Designing a minibinder against a Sphingomonas PemK/MazF family toxin

The target was a Sphingomonas type II toxin-antitoxin system toxin of the PemK/MazF family: MLRRGDIIIASEKGPYAGKPRPWLVLQNSAFLDRPSSITVCMITSDALPSAFRIAVMPDDRNNLRDASIVLLDKILTIRDVAVDTVIGSLDDGTMTRVDDAARLWLNL

The starting design was a helical minibinder of 92 residues: GPVPTEEARRFAERAAARAEAMGIEASEEVREALRRIASQVLERAEELGLQTEENVEGAVLFFFMHGRMKVRDRENPTIADVLRVALEHLAQ

In silico complex, binder last:
């Protein structure tokens, strides 16, 4: 079962259709029991960090390959069938920074 | 270039400590690279939307690690190579 803070490998449809890539699950875990869609945000190594784009270093929990940026300004909904695998998760401290970045971006 | 500010030196030391925790030896050459990266991050902090000290520190470390990633497969990569790539990415 997916949880908020999981890092999944999935293929996004649309203009960025291509290789499977990492995404951060943002959806409340209470709504991840058999979801039809999953709210996520993009993870990439090629963006610039900011108050709403959180730098994350690879570790044994997240299993990212490279220093990466979590993009809270690139929030998407993907279909459940697009999920290939779960590779790891962000720690609680990092998720606090993600939460703050999401609140900033969405004015909540 | 100009001498790094006290603020840039502080963020470079924080980033160096985190790099050491990740198993990277923070030699004087690495510390100098981090100071140069920190100076550029601080110069662009408003443009990048970096609002907290944690954002700035994370950015400094990110650019250094990004540079390391990009040069890891080169023949005889140096810290100067790492710094050049980091600053090129930061300048985008």
């Amino acid at each position: 079962m997916l949880r908020r803070g999981d890092i999944i490998i999935a293929s996004e449809k649309g203009p960025y259709a291509g290789k499977p890539r990492p995404w951060l699950v943002l959806q409340n875990s209470a709504f991840l029991d058999r979801p039809s869609s999953i709210t996520v945000c993009m993870i990439t190594s090629d963006a610039l960090p900011s108050a709403f784009r959180i730098a994350v270093m690879p570790d044994d929990r997240n299993n990212l390959r490279d220093a990466s940026i979590v993009l809270l300004d690139k929030i998407l909904t993907i279909r459940d069938v697009a999920v290939d695998t779960v590779i790891g998760s962000l720690d609680d401290g990092t998720m606090t920074r993600v939460d703050d970045a999401a609140r900033l971006w969405l004015n909540l | 270039g100009p001498v790094p500010t006290e603020e840039a030196r502080r963020f470079a030391e924080r980033a160096a400590a985190r790099a050491e925790a990740m198993g990277i030896e923070a030699s004087e050459e690495v510390r100098e690279a981090l100071r140069r990266i920190a100076s550029q991050v601080l110069e662009r902090a408003e443009e990048l939307g970096l609002q907290t000290e944690e954002n700035v520190e994370g950015a400094v470390l990110f650019f250094f690690m990004h540079g390391r990633m990009k040069v890891r497969d080169r023949e005889n990569p140096t810290i100067a190579d790492v710094l050049r790539v980091a600053l090129e990415h930061l300048a985008q």

The site consisted mostly of target loops, including S45 to A51, M57, D66 and A67, with A55, S68 and I69 contributed by strands. The binder laid helix 3 across this surface, supported by the preceding loop and by side chains from its other helices. Every structure and outcome here came from a computed picture of the interface, and none was measured at the bench. Each round altered the best design so far, called the incumbent.

Round 1 combined K70→F in helix 3 with L90→A in helix 4. Binder K70 had formed a salt bridge with target D46, while L90 had no lasting contact with the target. After these changes, the binder was predicted to bind far more loosely. It could not be placed reliably on the target. Losing the charge pair or disturbing the binder's own packing might each have contributed.

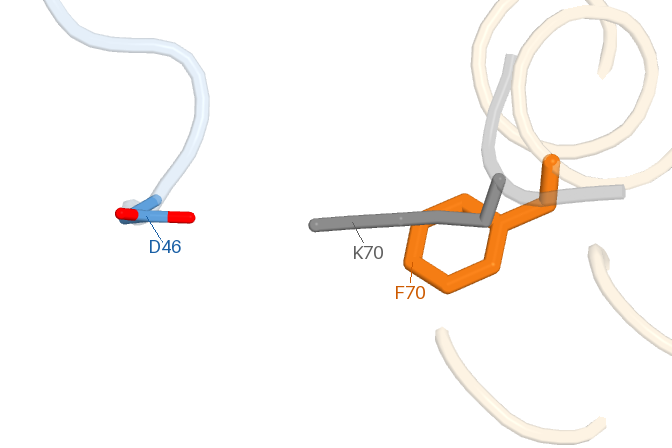
K70→F is shown near target D46, with the old side chain gray, the new one orange and the target blue. Dashes in these pictures mark polar contacts in a single prediction; a bond that most other predictions lack is treated as absent in the text.

Round 2 made L48→I in helix 2 and F62→W in helix 3. Binder L48 had rested against the target's own L48, and binder F62 had sat among target P49, A55, A67, S68 and I69. With this pair, affinity was expected to decrease. No dependable arrangement of the complex emerged. Tryptophan may have been too bulky for that patch, although the isoleucine could also have been responsible.

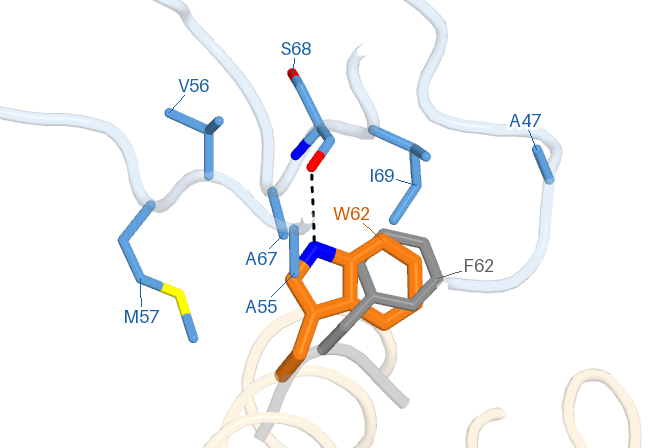
F62→W is shown with target residues including A55, M57, A67 and I69.

Round 3 changed the same binder phenylalanine alone, F62→V. The complex was predicted to form much less readily, and the binder's position was uncertain. Valine is hydrophobic but short and branched near the backbone, so it probably could not cover the surface that the ring had reached.

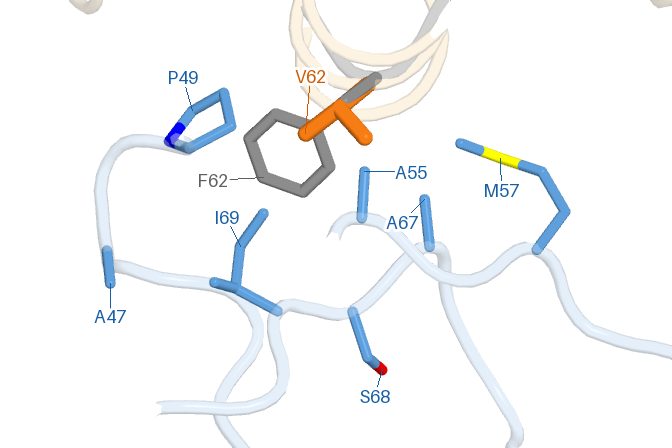
F62→V is overlaid on the incumbent's pose, near target P49, A55, A67 and I69.

Round 4 paired E54→L in helix 3 with Q92→A at the binder's C-terminus. The old residues had only grazed target R97 and target L48, respectively. The variant was expected to bind far less avidly than the incumbent. It had no trustworthy placement, and such faint original contacts did not explain so large a loss.

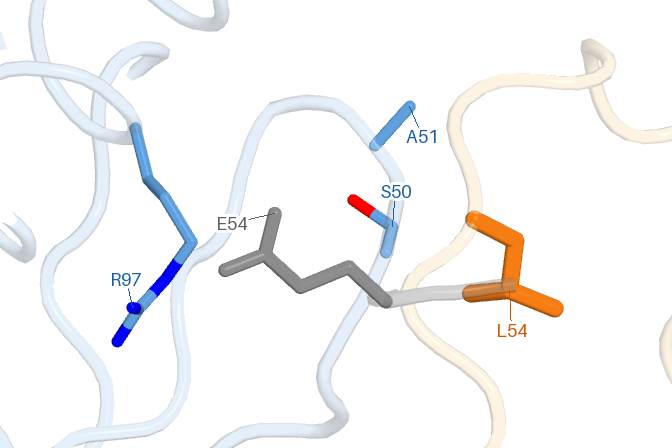
E54→L is overlaid on the incumbent's pose, near target S50, A51 and R97.

Round 5 brought M22→F in helix 1 and F63→D in helix 3. Binder M22 had leaned on target M57, and binder F63 had covered target L48 and P49. Compared with the incumbent, the pair was predicted to reduce affinity. The new contacts could not be established. Putting a carboxylate against nonpolar side chains was a plausible cost, but its effect was not separated from that of M22→F.

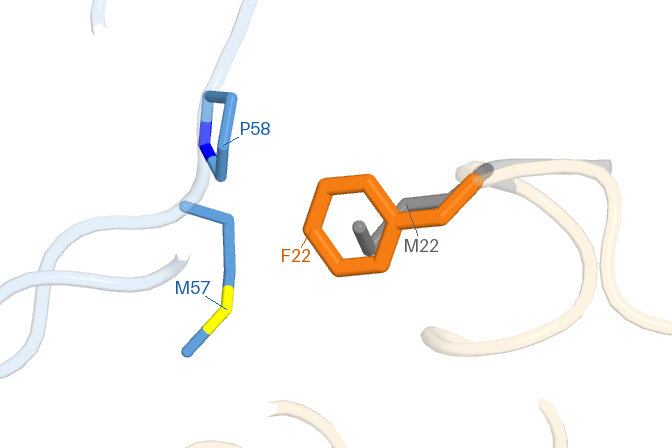
M22→F is overlaid on the incumbent's pose, beside target M57 and P58.

Round 6 tried L61→I in helix 3, where the leucine had lain against target M57. The change appeared beneficial to modelled binding, and the variant became the incumbent. The isoleucine itself hardly reached M57. Elsewhere, binder L48 gained a backbone hydrogen bond to target S50, binder M69 left target S45 and met P58 and A67, and binder K70 lost its bridge to target D46. The benefit may have come from a small resettling of the interface, since the local contact did not account for it.

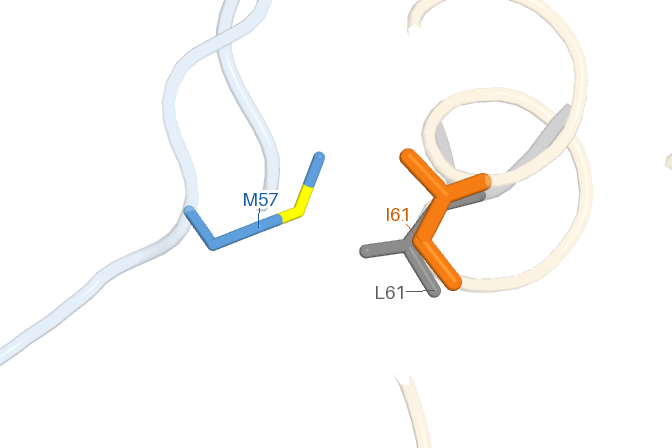
L61→I is shown beside target M57.

Round 7 made N55→D in helix 3, replacing an amide that had touched target A51. After this change, the binder was predicted to hold on far more loosely. The aspartate merely brushed target R97, and the backbone hydrogen bond from binder L48 to target S50 disappeared. Asparagine and aspartate are nearly the same shape, so the likely cause was the added charge or the loss of the amide's hydrogen bond donor.

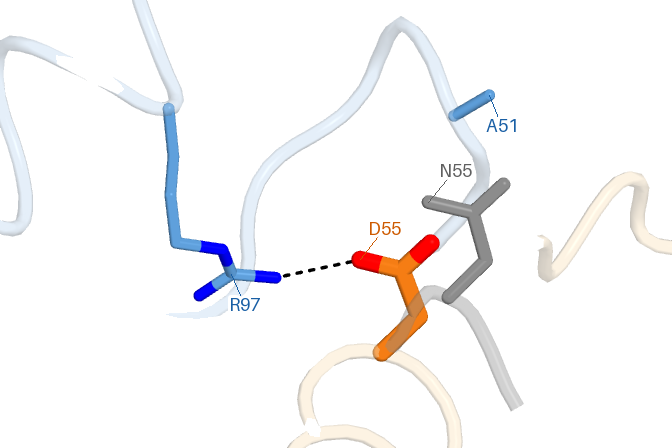
N55→D is shown with target A51 and R97.

Round 8 tested H89→Y in helix 4. The histidine had lain against target D46 and L48 and hydrogen bonded to the backbone of target A47. With tyrosine there, affinity was expected to fall sharply. The complex had no well-defined geometry. Tyrosine retains a ring but carries its polar group farther out, which probably did not suit that backbone bond.

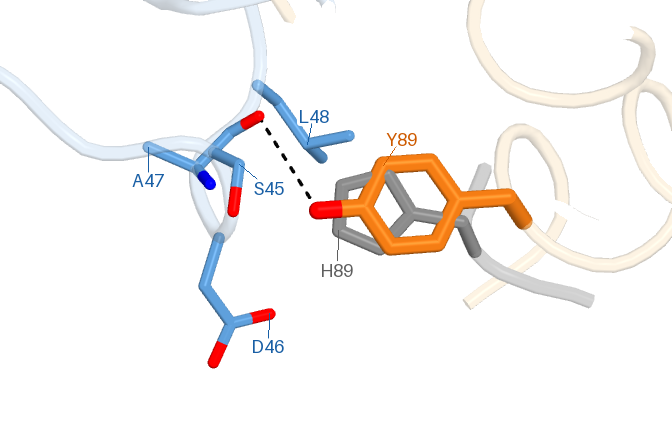
H89→Y is shown beside target S45, D46, A47 and L48.

Round 9 replaced the same histidine with a small polar residue, H89→S. The complex was predicted to form much less readily, again without a reliable placement. Serine was probably too short to reach the target loop. Taken with the tyrosine result, this suggested that histidine supplied both a suitable size and a well-positioned hydrogen bonding group.

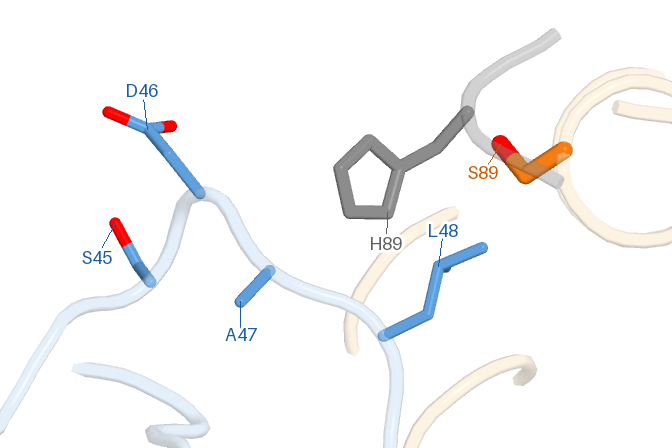
H89→S is shown with the target stretch from S45 to L48.

Round 10 combined L48→F in helix 2 with R72→D in helix 3. Binder L48 had touched target L48 and made a backbone hydrogen bond to target S50, while binder R72 had formed a salt bridge with target D66. The variant was expected to bind far less avidly than the incumbent. Its contacts were left unresolved. Charge reversal could have turned attraction to D66 into repulsion, and the larger ring could have crowded the target loop, but neither change was tested alone.

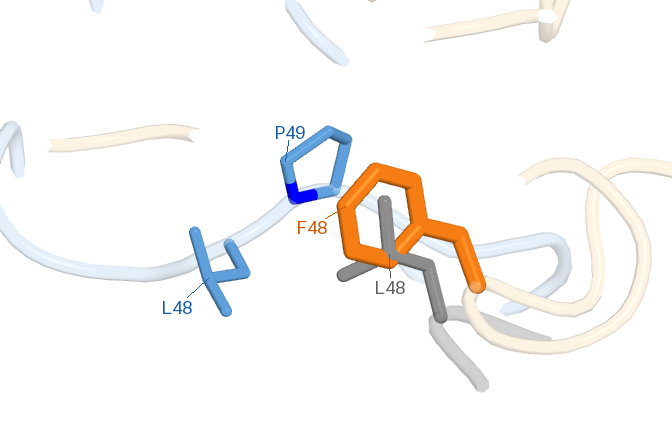
Binder L48→F is shown near target L48 and P49.

Round 11 made M69→D in helix 3, where the methionine had contacted target P58, D66 and A67. Compared with the incumbent, this was predicted to enhance affinity, and it was carried forward alongside L61→I. The aspartate hydrogen bonded to the backbone of target A67, although it also sat against the like-charged D66. Binder E54 now rested on target R97 and binder K70 regained its bridge to target D46, while the backbone bond to target S50 was lost. The new interactions apparently outweighed the repulsion, a reminder that a loop offers backbone partners as well as side chains.

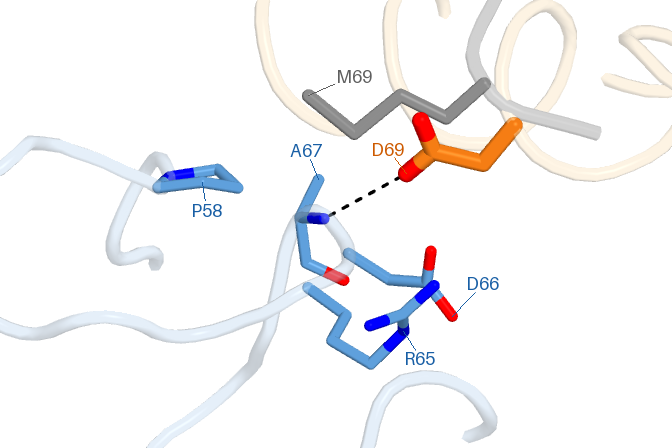
M69→D is shown with target P58, R65, D66 and A67.

Round 12 joined F62→L to Q92→W. Binder F62 had occupied its usual patch, now including target M57, and binder Q92 had skimmed target D46 and L48. The pair appeared strongly detrimental to computed binding. Leucine kept target P49, A55, A67 and I69 but lost M57 and S68. Tryptophan settled onto target D46 and L48, and the backbone bond to target S50 returned. Poorer coverage by residue 62 would fit round 3, though the tryptophan might have carried its own cost.

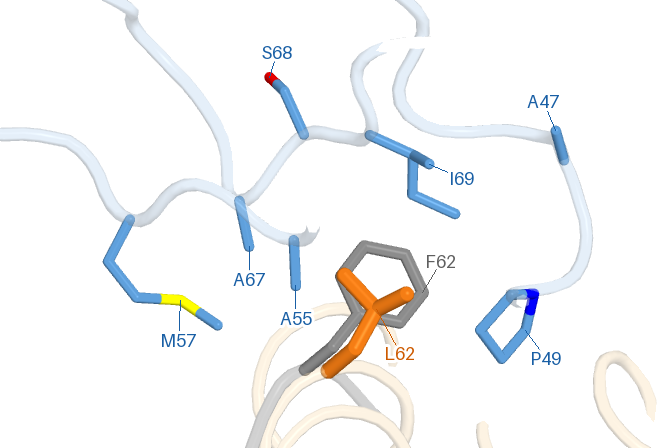
F62→L is shown among target P49, A55, M57, A67, S68 and I69.

Round 13 made F62→M and D69→P, replacing the binder's ring on that patch and the aspartate bonded to target A67. After these changes, the binder was predicted to bind far more loosely, and no convincing bound position was found. Flexible methionine may have been a poor substitute for a flat ring. Proline also removed the carboxylate and could have distorted helix 3, so the loss could not be assigned to either change.

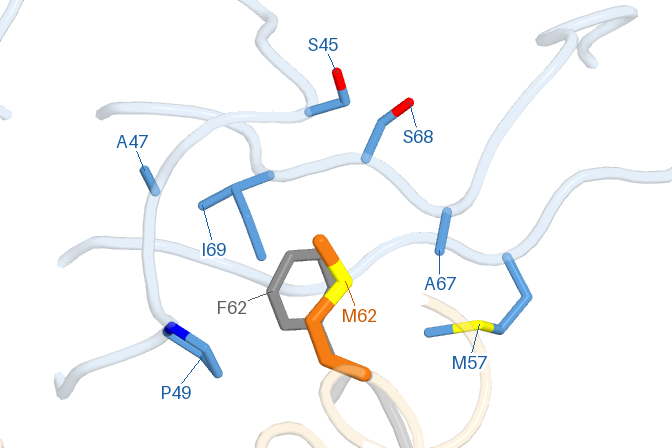
F62→M is shown with target residues including P49, M57, A67 and I69.

Round 14 combined N55→Q with I61→L, restoring the original leucine. Binder N55 had touched target A51, and binder I61 had scarcely met target M57. With both changes, affinity was expected to increase, and this design became the incumbent. Glutamine kept the A51 contact, and leucine again lay against M57. The longer neutral amide may have fitted better, or leucine may have suited a binder that now carried D69. Neither was isolated, and round 6 had favored isoleucine in a different background.

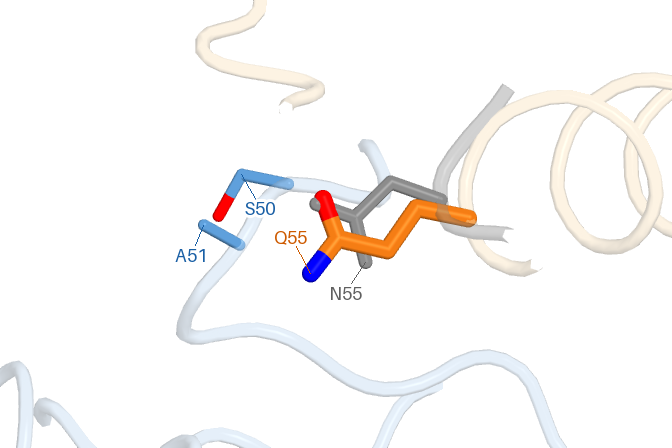
N55→Q is shown beside target S50 and A51.

Round 15 tried S39→A in helix 2, where the serine had made no persistent target contact. The complex was predicted to form about as readily as before, and the incumbent stayed. Alanine made no lasting contact either, consistent with a mild substitution away from the interface.

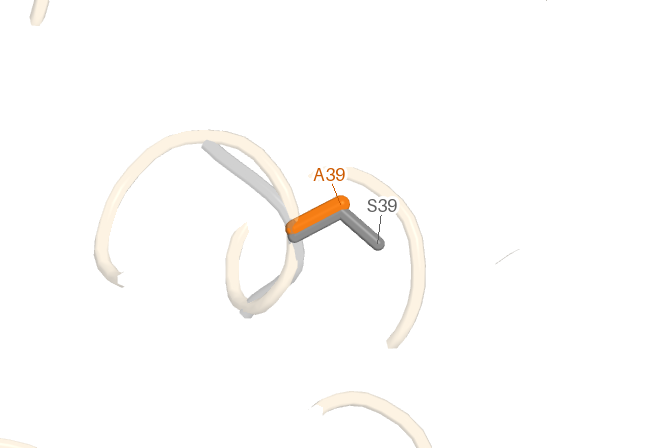
S39→A is shown with no target residue near enough to draw.

Round 16 made E54→K in helix 3. In the incumbent, this glutamate had rested against target R97 and formed a salt bridge with it. The variant was expected to bind less avidly and was not kept. Lysine only grazed R97, probably because an attractive pair had become two positive charges.

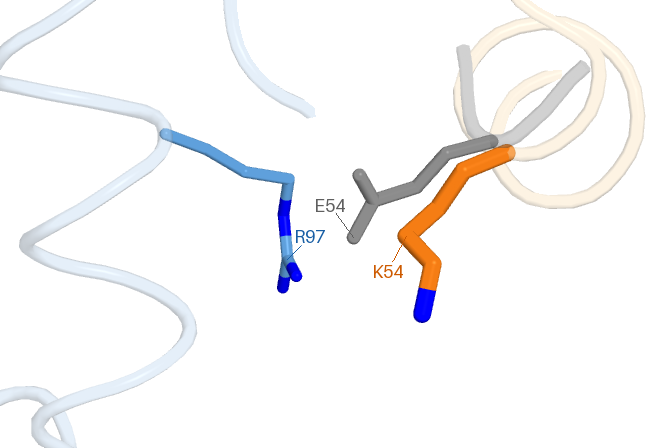
E54→K is shown with target R97.

The best design overall came from round 14 and differed from the start by N55→Q and M69→D. It was predicted to bind far better than the starting design, with a confidently modelled interface.

Its sequence was: GPVPTEEARRFAERAAARAEAMGIEASEEVREALRRIASQVLERAEELGLQTEEQVEGAVLFFFMHGRDKVRDRENPTIADVLRVALEHLAQ

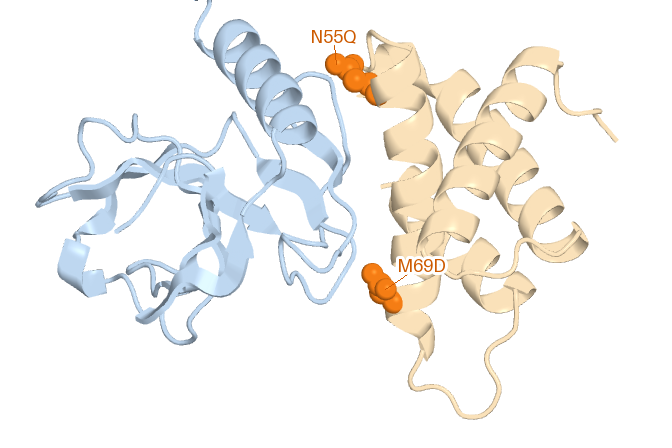
The whole final complex is shown with the target pale blue, the binder pale orange and the changed side chains, Q55 and D69, as orange spheres.

For this target, the predictions favored a nonpolar center on binder helix 3 with well-matched polar groups around it. Binder position 62 did best as phenylalanine, spread over target P49, A55, M57 and A67 to I69. Valine there was strongly disfavored, and tryptophan, leucine and methionine all lost ground, though only tested with other changes. Binder M22, L48, A59, L61, F63 and M65 provided the surrounding packing on target L48, P49 and M57.

The favored design also engaged the target's backbone, through binder G49, H66, an aspartate at 69 and a histidine at 89. It kept a neutral amide at binder position 55 and paired binder E54, K70 and R72 with target R97, D46 and D66, respectively, although only E54 of these was changed alone. The predictions argued against aspartate at 55, lysine at 54, and tyrosine or serine at 89. Less directly, they also argued against acidic residues at 63 or 72, phenylalanine at 70 and proline at 69.